User: A tryptophan near the C-terminus stands out among the leucines and charged residues of this site on a bacterial HTH LytTR-type domain-containing protein. The binder is an antibody Fv, numbered sequentially along each chain.

Target: MQVEVKLDPERKEIGIVVLAPAPSPELDELVRRLEAEQLSPLRGWQEDTMTLLPQSQLVRCYAQDKRVYATVDGGTVYLLRERLYELEEQLDRGKFVRISNGEIINLDKVTAVDLSLTGTIRMTLGEAGYAYVSRRYVKKIKEALQLERRWTR

Starting design: VH: EVQLQQSGPGLVKPSQTLSLTCAISGDSITNGIVAWNWIRQSPSRGLEWLGRTYYFDKWKNDYAVSVKSRITINPDTSKNQFSLQLNSVTPEDTAVYYCARGRIKLGSRRRSGPFDVWGQGTMVTVSS VL: QAVVTQPASVSGSPGQSITISCTGTSSDIGEEDSVSWYQQHPGKAPKLIIYEDSKRPSGISYRFSGSKSGNTASLTISGLQAEDEANYYCSSSPGDGSFGGGTKVTVL

The two are predicted to dock like this:
């Protein structure tokens, strides 16, 4: 299988074009695998060393001292070169949610949520500690956390 | 470590109310991403979900249709526990009763998740 | 409530692999439905061993694996041991924890 990369500065995201001589079961399976690929990994930096970070390993992304960082499972911290608003567009919107002007969290890493606090929501991120939803984000977060109702059949 | 400890009588007379309590340690009953469930098990019916209570901005309850007219599940935040009351019991309500924590799946579709922590079970016999 | 069906019993010899099926309709076990599996030894509470079709909670042996294809979920126990003798229940999460009838695993 040949892979060719074409760079286009006007594109906003990576595209994949599959070239095949004819329809086939192998082509159908390849397309299904590509369509099941939901999200690209982030590029995380430690000094000059780049590590590909699968989104499933991300715990939080946050702004500190004019830089943006990611914490992954196990507590390792990486520098990101994206700004938080760019990350909101890149990350899985069904799993990642912005909780303040300075922080995005992965809902899959939340182990507890305390909604009894006035003016905020406290989220426990396993061993990574707490995250607090700022007042202006509270309504959005409550809507994102609402349990889908199901009627007994 | 989250643990659920059940208490309550194991013998109830027909037409009376079955009452059980589940005490929670290692988690808060107001944890907004879990629900607190009652499930029972009998040889004739197998495992049967009865209902749940959970805190999301306010207390909410969902009950199985089969028992909806007779069941009440109440939280007690001061004791970090929740109860089951099942009214007008008959011998068909004889079962082992379990409390269980149900994790809510977070993400693009919020749905009931697995029962990841179970109480020890309480055998309740309904007979005269 | 979701209606899912399991075989009543499965048996195997020590060291073998066995598979337990859990079958429903597309509305009971579909692509978007999440299947869980529980192990229950006699006199004990059920214990979660597989969630979200194939994930293992911490402390669960790698000998337990789950999969889902079409409207059928499967639990596979590899390297069968005497302690695996128990009842196994599947549950689909489109309802509120509707359970299969259970499968008794016997180790010969």
């Amino acid at each position: 299988m040949q892979v060719e990369v074409k760079l286009d500065p006007e594109r906003k995201e990576i595209g994949i074009v599959v070239l095949a001589p004819a329809p086939s079961p192998e082509l159908d399976e390849l397309v299904r695998r590509l369509e099941a690929e939901q999200l690209s990994p982030l590029r995380g930096w430690q000094e000059d060393t780049m590590t590909l970070l699968p989104q499933s390993q991300l715990v939080r992304c946050y702004a500190q001292d004019k830089r943006v960082y990611a914490t992954v499972d196990g507590g390792t911290v990486y520098l990101l070169r994206e700004r938080l608003y760019e990350l909101e567009e890149q990350l899985d919107r069904g799993k990642f949610v912005r909780i303040s002007n300075g922080e995005i969290i992965n809902l899959d890493k939340v182990t507890a949520v305390d909604l009894s606090l006035t003016g905020t929501i406290r989220m426990t991120l396993g061993e990574a500690g707490y995250a607090y939803v700022s007042r202006r984000y509270v309504k959005k977060i409550k809507e994102a956390l609402q349990l889908e109702r199901r009627w007994t059949r | 470590e989250v643990q659920l400890q059940q208490s309550g009588p194991g013998l109830v007379k027909p037409s009376q109310t079955l009452s059980l309590t589940c005490a929670i340690s290692g988690d808060s009953i107001t944890n907004g991403i879990v629900a607190w469930n009652w499930i029972r098990q009998s040889p004739s019916r197998g495992l049967e979900w009865l209902g749940r209570t959970y805190y999301f901005d306010k207390w909410k309850n969902d009950y199985a249709v089969s028992v909806k007219s007779r069941i009440t599940i109440n939280p007690d935040t001061s004791k970090n526990q929740f109860s089951l009351q099942l009214n007008s019991v008959t011998p068909e309500d004889t079962a082992v009763y379990y409390c269980a924590r149900g994790r809510i799946k977070l993400g693009s579709r919020r749905r009931s998740g697995p029962f990841d922590v179970w109480g020890q079970g309480t055998m309740v016999t309904v007979s005269s | 409530q979701a209606v899912v069906t399991q075989p009543a019993s499965v048996s195997g010899s020590p060291g073998q692999s066995i598979t337990i099926s859990c079958t429903g309709t597309s509305s009971d076990i579909g692509e978007e439905d999440s299947v869980s599996w529980y192990q229950q030894h006699p006199g004990k509470a059920p214990k979660l061993i597989i969630y979200e079709d194939s994930k293992r909670p911490s402390g669960i042996s790698y000998r337990f694996s789950g999969s889902k294809s079409g409207n059928t979920a499967s639990l596979t126990i590899s390297g069968l041991q005497a302690e695996d003798e128990a009842n196994y229940y599947c549950s689909s999460s489109p309802g509120d924890g509707s359970f299969g009838g259970g499968t008794k695993v016997t180790v010969l």

Reply: All the structures and outcomes here come from computation, and none has been checked by experiment. Each round is compared with the reference, the best design up to that point.

User: Round 1 combines heavy-chain G32A and light-chain S93F. Gly32 makes a backbone-to-backbone hydrogen bond with target Val113, and Ser93 grazes target Arg150. Is the pair predicted to harm or help the complex?

Reply: It is predicted to help, and this becomes the reference. Ala32 keeps that bond, nestles against target Val113 and Leu115, and bonds through its backbone to target Arg149. Phe93 meets target Trp151. Both edits add nonpolar contact, so this round cannot divide the credit.

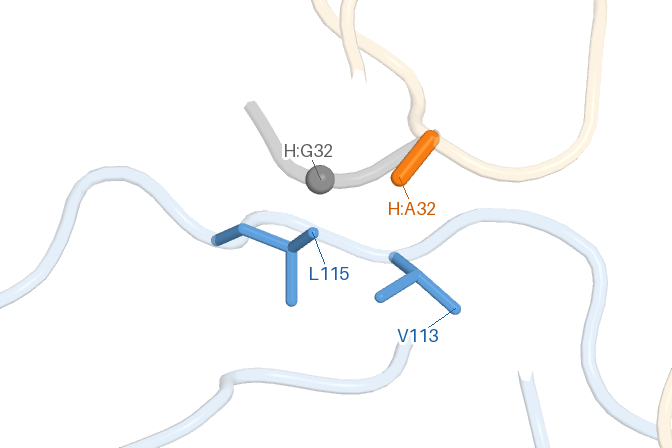
Heavy-chain G32A beside target Val113 and Leu115, with the old side chain gray, the new one orange and target residues blue. Dashes in these pictures mark polar contacts in a single prediction; the discussion ignores those that don't recur across predictions.

User: Light-chain Phe93 rests against target Trp151. Briefly: reverting it with F93S, and predicted binding?

Reply: Essentially no effect, so the reference keeps Phe93. Ser93 has no lasting target contact. The ring appears dispensable here, which points to heavy-chain Ala32 as the main source of the earlier gain.

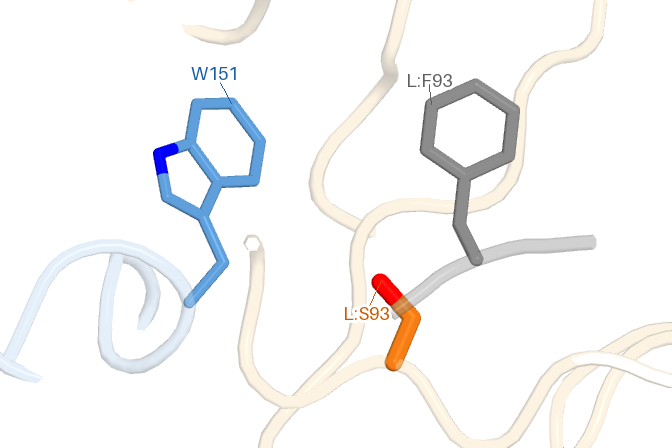
Light-chain F93S near target Trp151.

User: Heavy-chain Arg52 also lies against target Trp151. Sort R52S into a predicted bin: stronger binder, weaker binder or no change.

Reply: No change is predicted, and Arg52 stays. Ser52 leaves the interface, while the backbone of heavy-chain Val34 bonds to target Arg149. Either the lost contact is worth little or the new bond offsets it.

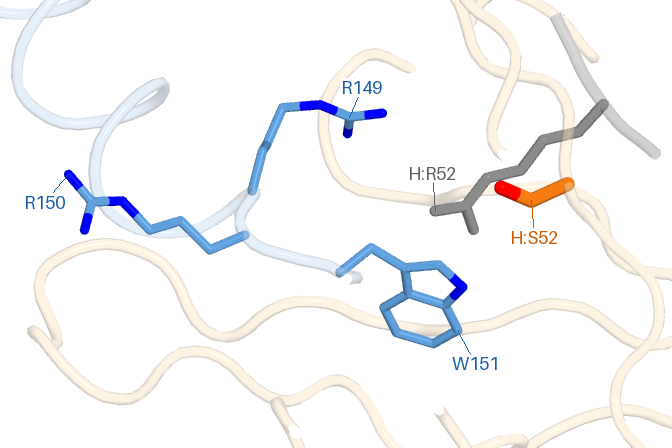
Heavy-chain R52S near target Arg149, Arg150 and Trp151.

User: Heavy-chain Ile33 lies along target Val110, Thr111, Ala112 and Val113. Would you expect I33L to loosen the hold?

Reply: Yes, the predicted hold loosens, so Ile33 stays. Leu33 keeps the other contacts but loses Thr111. Leucine is similarly hydrophobic but branches farther from the backbone, so this stretch of target probably rewards isoleucine's shape.

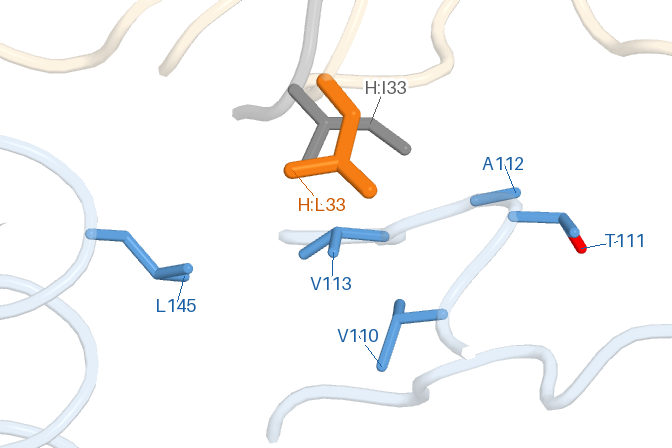
Heavy-chain I33L beside target Val110 through Val113 and Leu145.

User: Next, heavy-chain I33L comes with heavy-chain R109P. Ile33 covers that same stretch, and Arg109 only brushes target Glu148. What does the pair do to predicted affinity?

Reply: It reduces predicted affinity sharply, and neither edit is kept. The complex cannot be modelled reliably, so there are no contacts to interpret. The drop exceeds that of I33L alone, perhaps because proline constrains the CDR-H3 backbone, though R109P is not tried by itself.

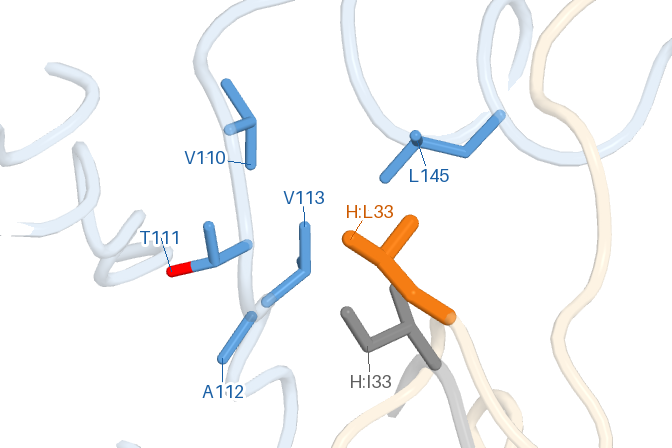
Heavy-chain I33L, from the round pairing it with R109P, with target Val110 through Val113 and Leu145.

User: Heavy-chain Arg110 makes only glancing contact with target Glu148. Does R110F make the modelled binder stickier?

Reply: No, it is predicted to be about equally sticky, and the reference stands. Phe110 reaches target Leu147 and Arg150, but the binder shifts, and heavy-chain Ala32, Tyr54 and Phe56 lose target Arg149. The gains and losses may cancel.

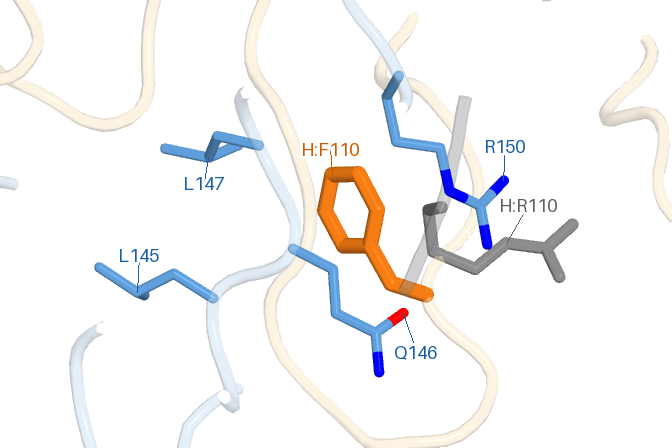
Heavy-chain R110F near target Leu145, Gln146, Leu147 and Arg150, with the old binder overlaid on the new pose.

User: Heavy-chain Ile104 leans on target Arg149. Is I104A harmful or helpful to the predicted complex?

Reply: Neither; it is predicted to be roughly neutral and is not kept. Ala104 touches target Leu147 instead, and the same Arg149 contacts disappear again. Neither those contacts nor a bulky side chain here seems essential.

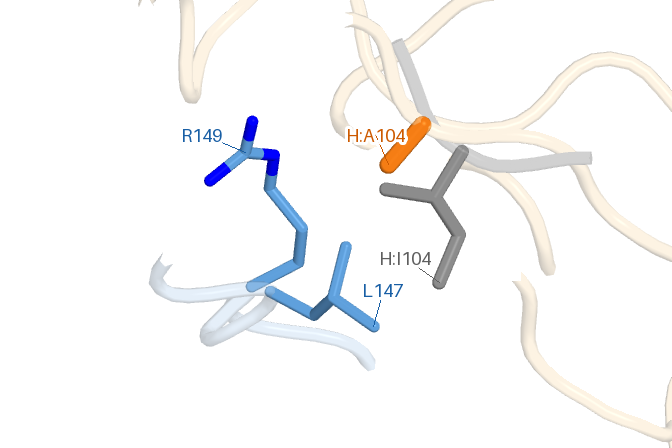
Heavy-chain I104A near target Leu147 and Arg149.

User: Heavy-chain Arg52 and light-chain Phe93 both touch target Trp151. Briefly: heavy-chain R52A with light-chain F93W, and predicted binding?

Reply: No real effect, so both are set aside. Ala52 still touches Trp151, while Trp93 bonds to its backbone and contacts both it and target Thr152. Heavy-chain Asn37 and Asp62 also bond to Trp151, but some contacts with target Arg149 vanish. A busier interface need not score as a better one.

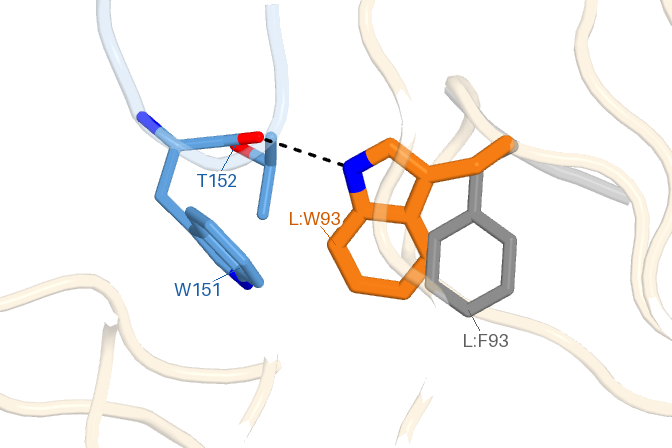
Light-chain F93W near target Trp151 and Thr152, with the old binder overlaid on the new pose.

User: Heavy-chain Lys105 just reaches target Asp108. Which predicted bin for K105R: stronger, weaker or no change?

Reply: A stronger binder is predicted, and this becomes the reference. Arg105 forms a salt bridge with Asp108, and its backbone bonds to target Arg150. Heavy-chain Arg103 also gains contact with target Thr111. The charge is unchanged, so arginine's longer reach and broad guanidinium group probably suit the carboxylate better.

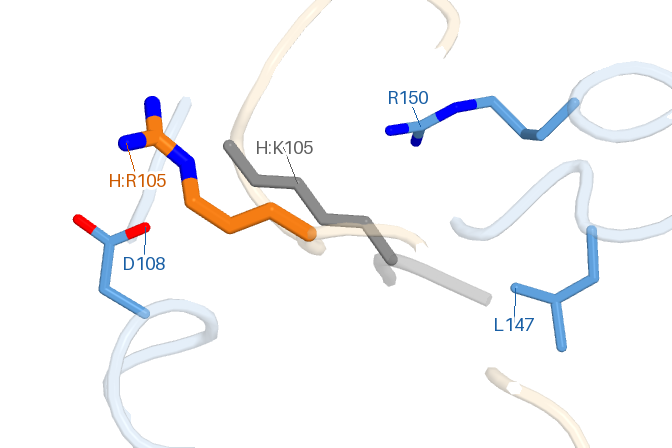
Heavy-chain K105R near target Asp108, Leu147 and Arg150.

User: Heavy-chain Tyr54 now sits against target Trp151, and light-chain Gly95 skims target Arg153. Would you expect heavy-chain Y54L with light-chain G95M to loosen the hold?

Reply: Yes, it loosens in the prediction, and neither is kept. Leu54 has no stable target contact, Met95 reaches Trp151, and the binder moves, breaking heavy-chain Arg52's bond to the Trp151 backbone. Losing the aromatic ring or crowding the glycine position could each be responsible.

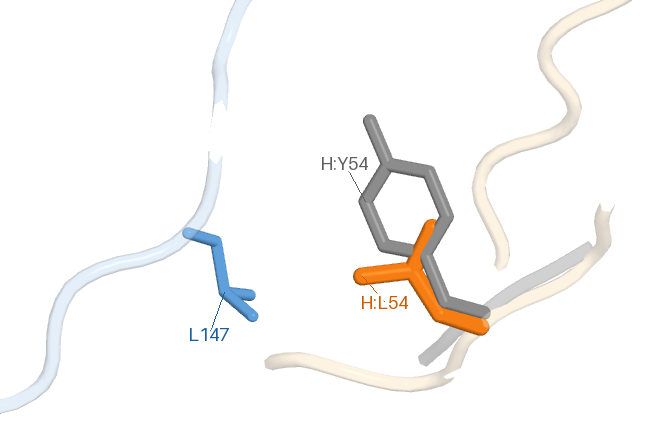
Heavy-chain Y54L near target Leu147, with the old binder overlaid on the new pose.

User: Heavy-chain Leu106 fits against target Leu107, Val110 and Leu145. What does L106F do to predicted affinity?

Reply: It reduces predicted affinity, so Leu106 stays. Phe106 keeps both leucines but loses Val110. The binder repositions, and heavy-chain Ala35, Arg52 and Tyr54 lose their contacts with target Trp151. The rigid ring is probably a poor fit for this aliphatic patch.

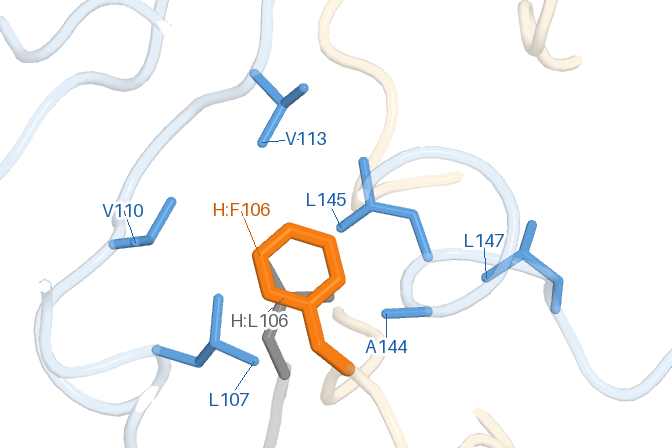
Heavy-chain L106F among target Leu107, Val110, Val113, Ala144, Leu145 and Leu147.

User: Heavy-chain Gly102 has only a faint contact with target Trp151. Does G102R make the modelled binder stickier?

Reply: Yes, it is predicted to be stickier, and this becomes the reference. Arg102 lies against Trp151, and the backbone of heavy-chain Gly107 bonds to target Lys95. Arginine's long chain and flat, charged tip suit an indole ring, which may explain the gain. Replacing glycine could also steady the loop.

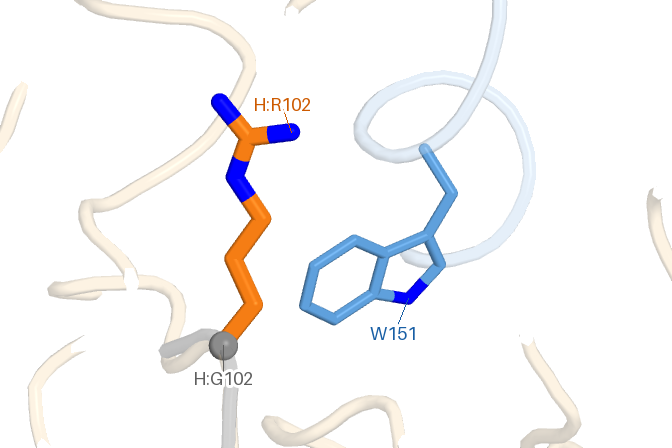
Heavy-chain G102R beside target Trp151, with the old binder overlaid on the new pose.

User: Heavy-chain Phe56 touches target Leu115 and Leu147, while heavy-chain Gly113 has no regular target contact. Is F56Y with G113K predicted to harm or help?

Reply: Neither; the prediction is roughly neutral, and the reference stands. Tyr56 keeps only Leu115, and Lys113 also stays off the target. Heavy-chain Lys60 and Arg105 lose their salt bridges to target Glu148 and Asp108, and Arg102 loses Trp151. The contacts do not explain why this costs so little, which cautions against crediting any single one.

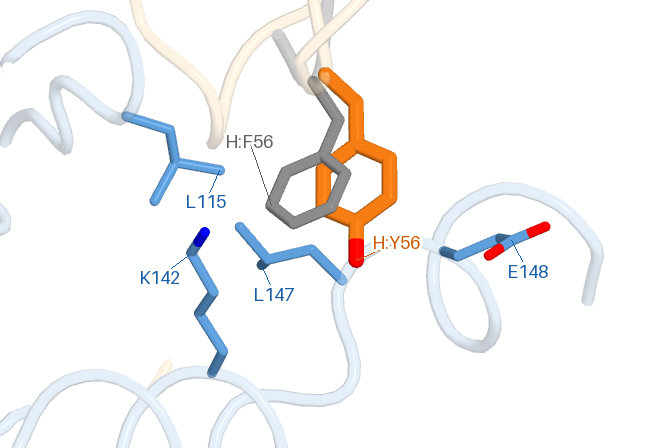
Heavy-chain F56Y near target Leu115, Lys142, Leu147 and Glu148.

User: Heavy-chain Ala35 is tucked against target Trp151. Briefly: A35M and predicted binding?

Reply: It impairs predicted binding, so Ala35 stays. Met35 loses Trp151 and merely grazes target Arg149. The pose changes, heavy-chain Ile33 and Phe56 lose target Leu147, and heavy-chain Arg52 loses its bond to Trp151. Methionine probably takes up room the tryptophan needs.

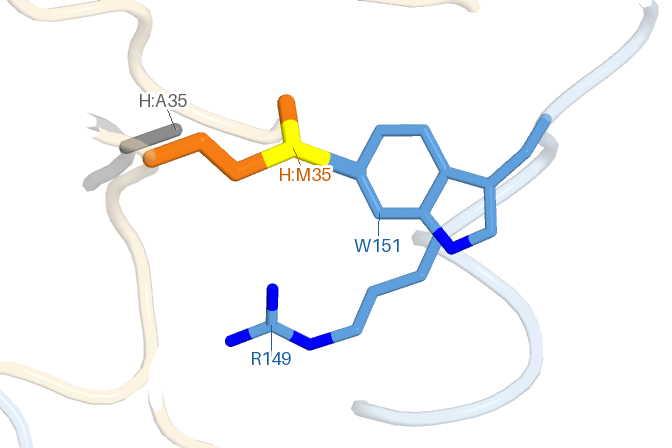
Heavy-chain A35M near target Arg149 and Trp151.

User: Which design is best overall?

Reply: The one carrying heavy-chain G32A, G102R and K105R with light-chain S93F. Its predicted binding is far better than the starting design's, though the modelled interface is only moderately confident.

Final design: VH: EVQLQQSGPGLVKPSQTLSLTCAISGDSITNAIVAWNWIRQSPSRGLEWLGRTYYFDKWKNDYAVSVKSRITINPDTSKNQFSLQLNSVTPEDTAVYYCARRRIRLGSRRRSGPFDVWGQGTMVTVSS VL: QAVVTQPASVSGSPGQSITISCTGTSSDIGEEDSVSWYQQHPGKAPKLIIYEDSKRPSGISYRFSGSKSGNTASLTISGLQAEDEANYYCSSFPGDGSFGGGTKVTVL

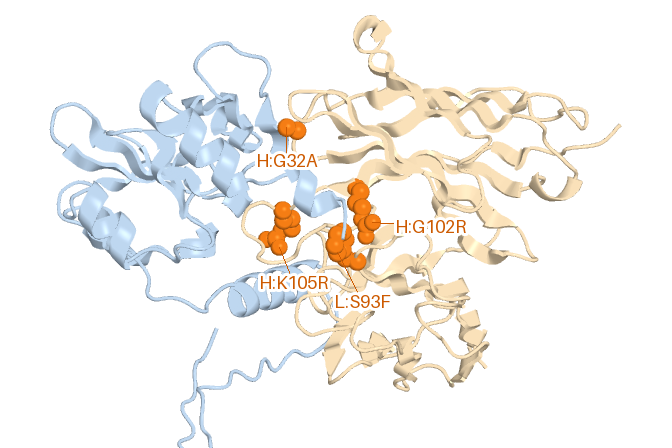
The whole final complex, with the target pale blue, the binder pale orange and side chains that differ from the start as orange spheres.

User: What does this target want from a binder?

Reply: The predictions favor closely fitting aliphatic side chains. On the heavy chain, that means alanine at 32 beside target Val113 and Leu115, isoleucine at 33 along target Val110 through Val113, and leucine at 106 against target Leu107, Val110 and Leu145. Heavy-chain Asn31 and Ala32 also hydrogen-bond to the backbone of the target's strand.

Around target Trp151, they favor a small residue at heavy-chain 35, arginine at 102 and, less certainly, tyrosine at 54. Arginine is also preferred over lysine at heavy-chain 105, facing target Asp108. Heavy-chain 52, 104 and 110 and light-chain 93 tolerate the substitutions tried.

The predictions argue against leucine at heavy-chain 33, especially with proline at 109, against extra bulk at heavy-chain 35 or 106, and against pairing heavy-chain Y54L with light-chain G95M.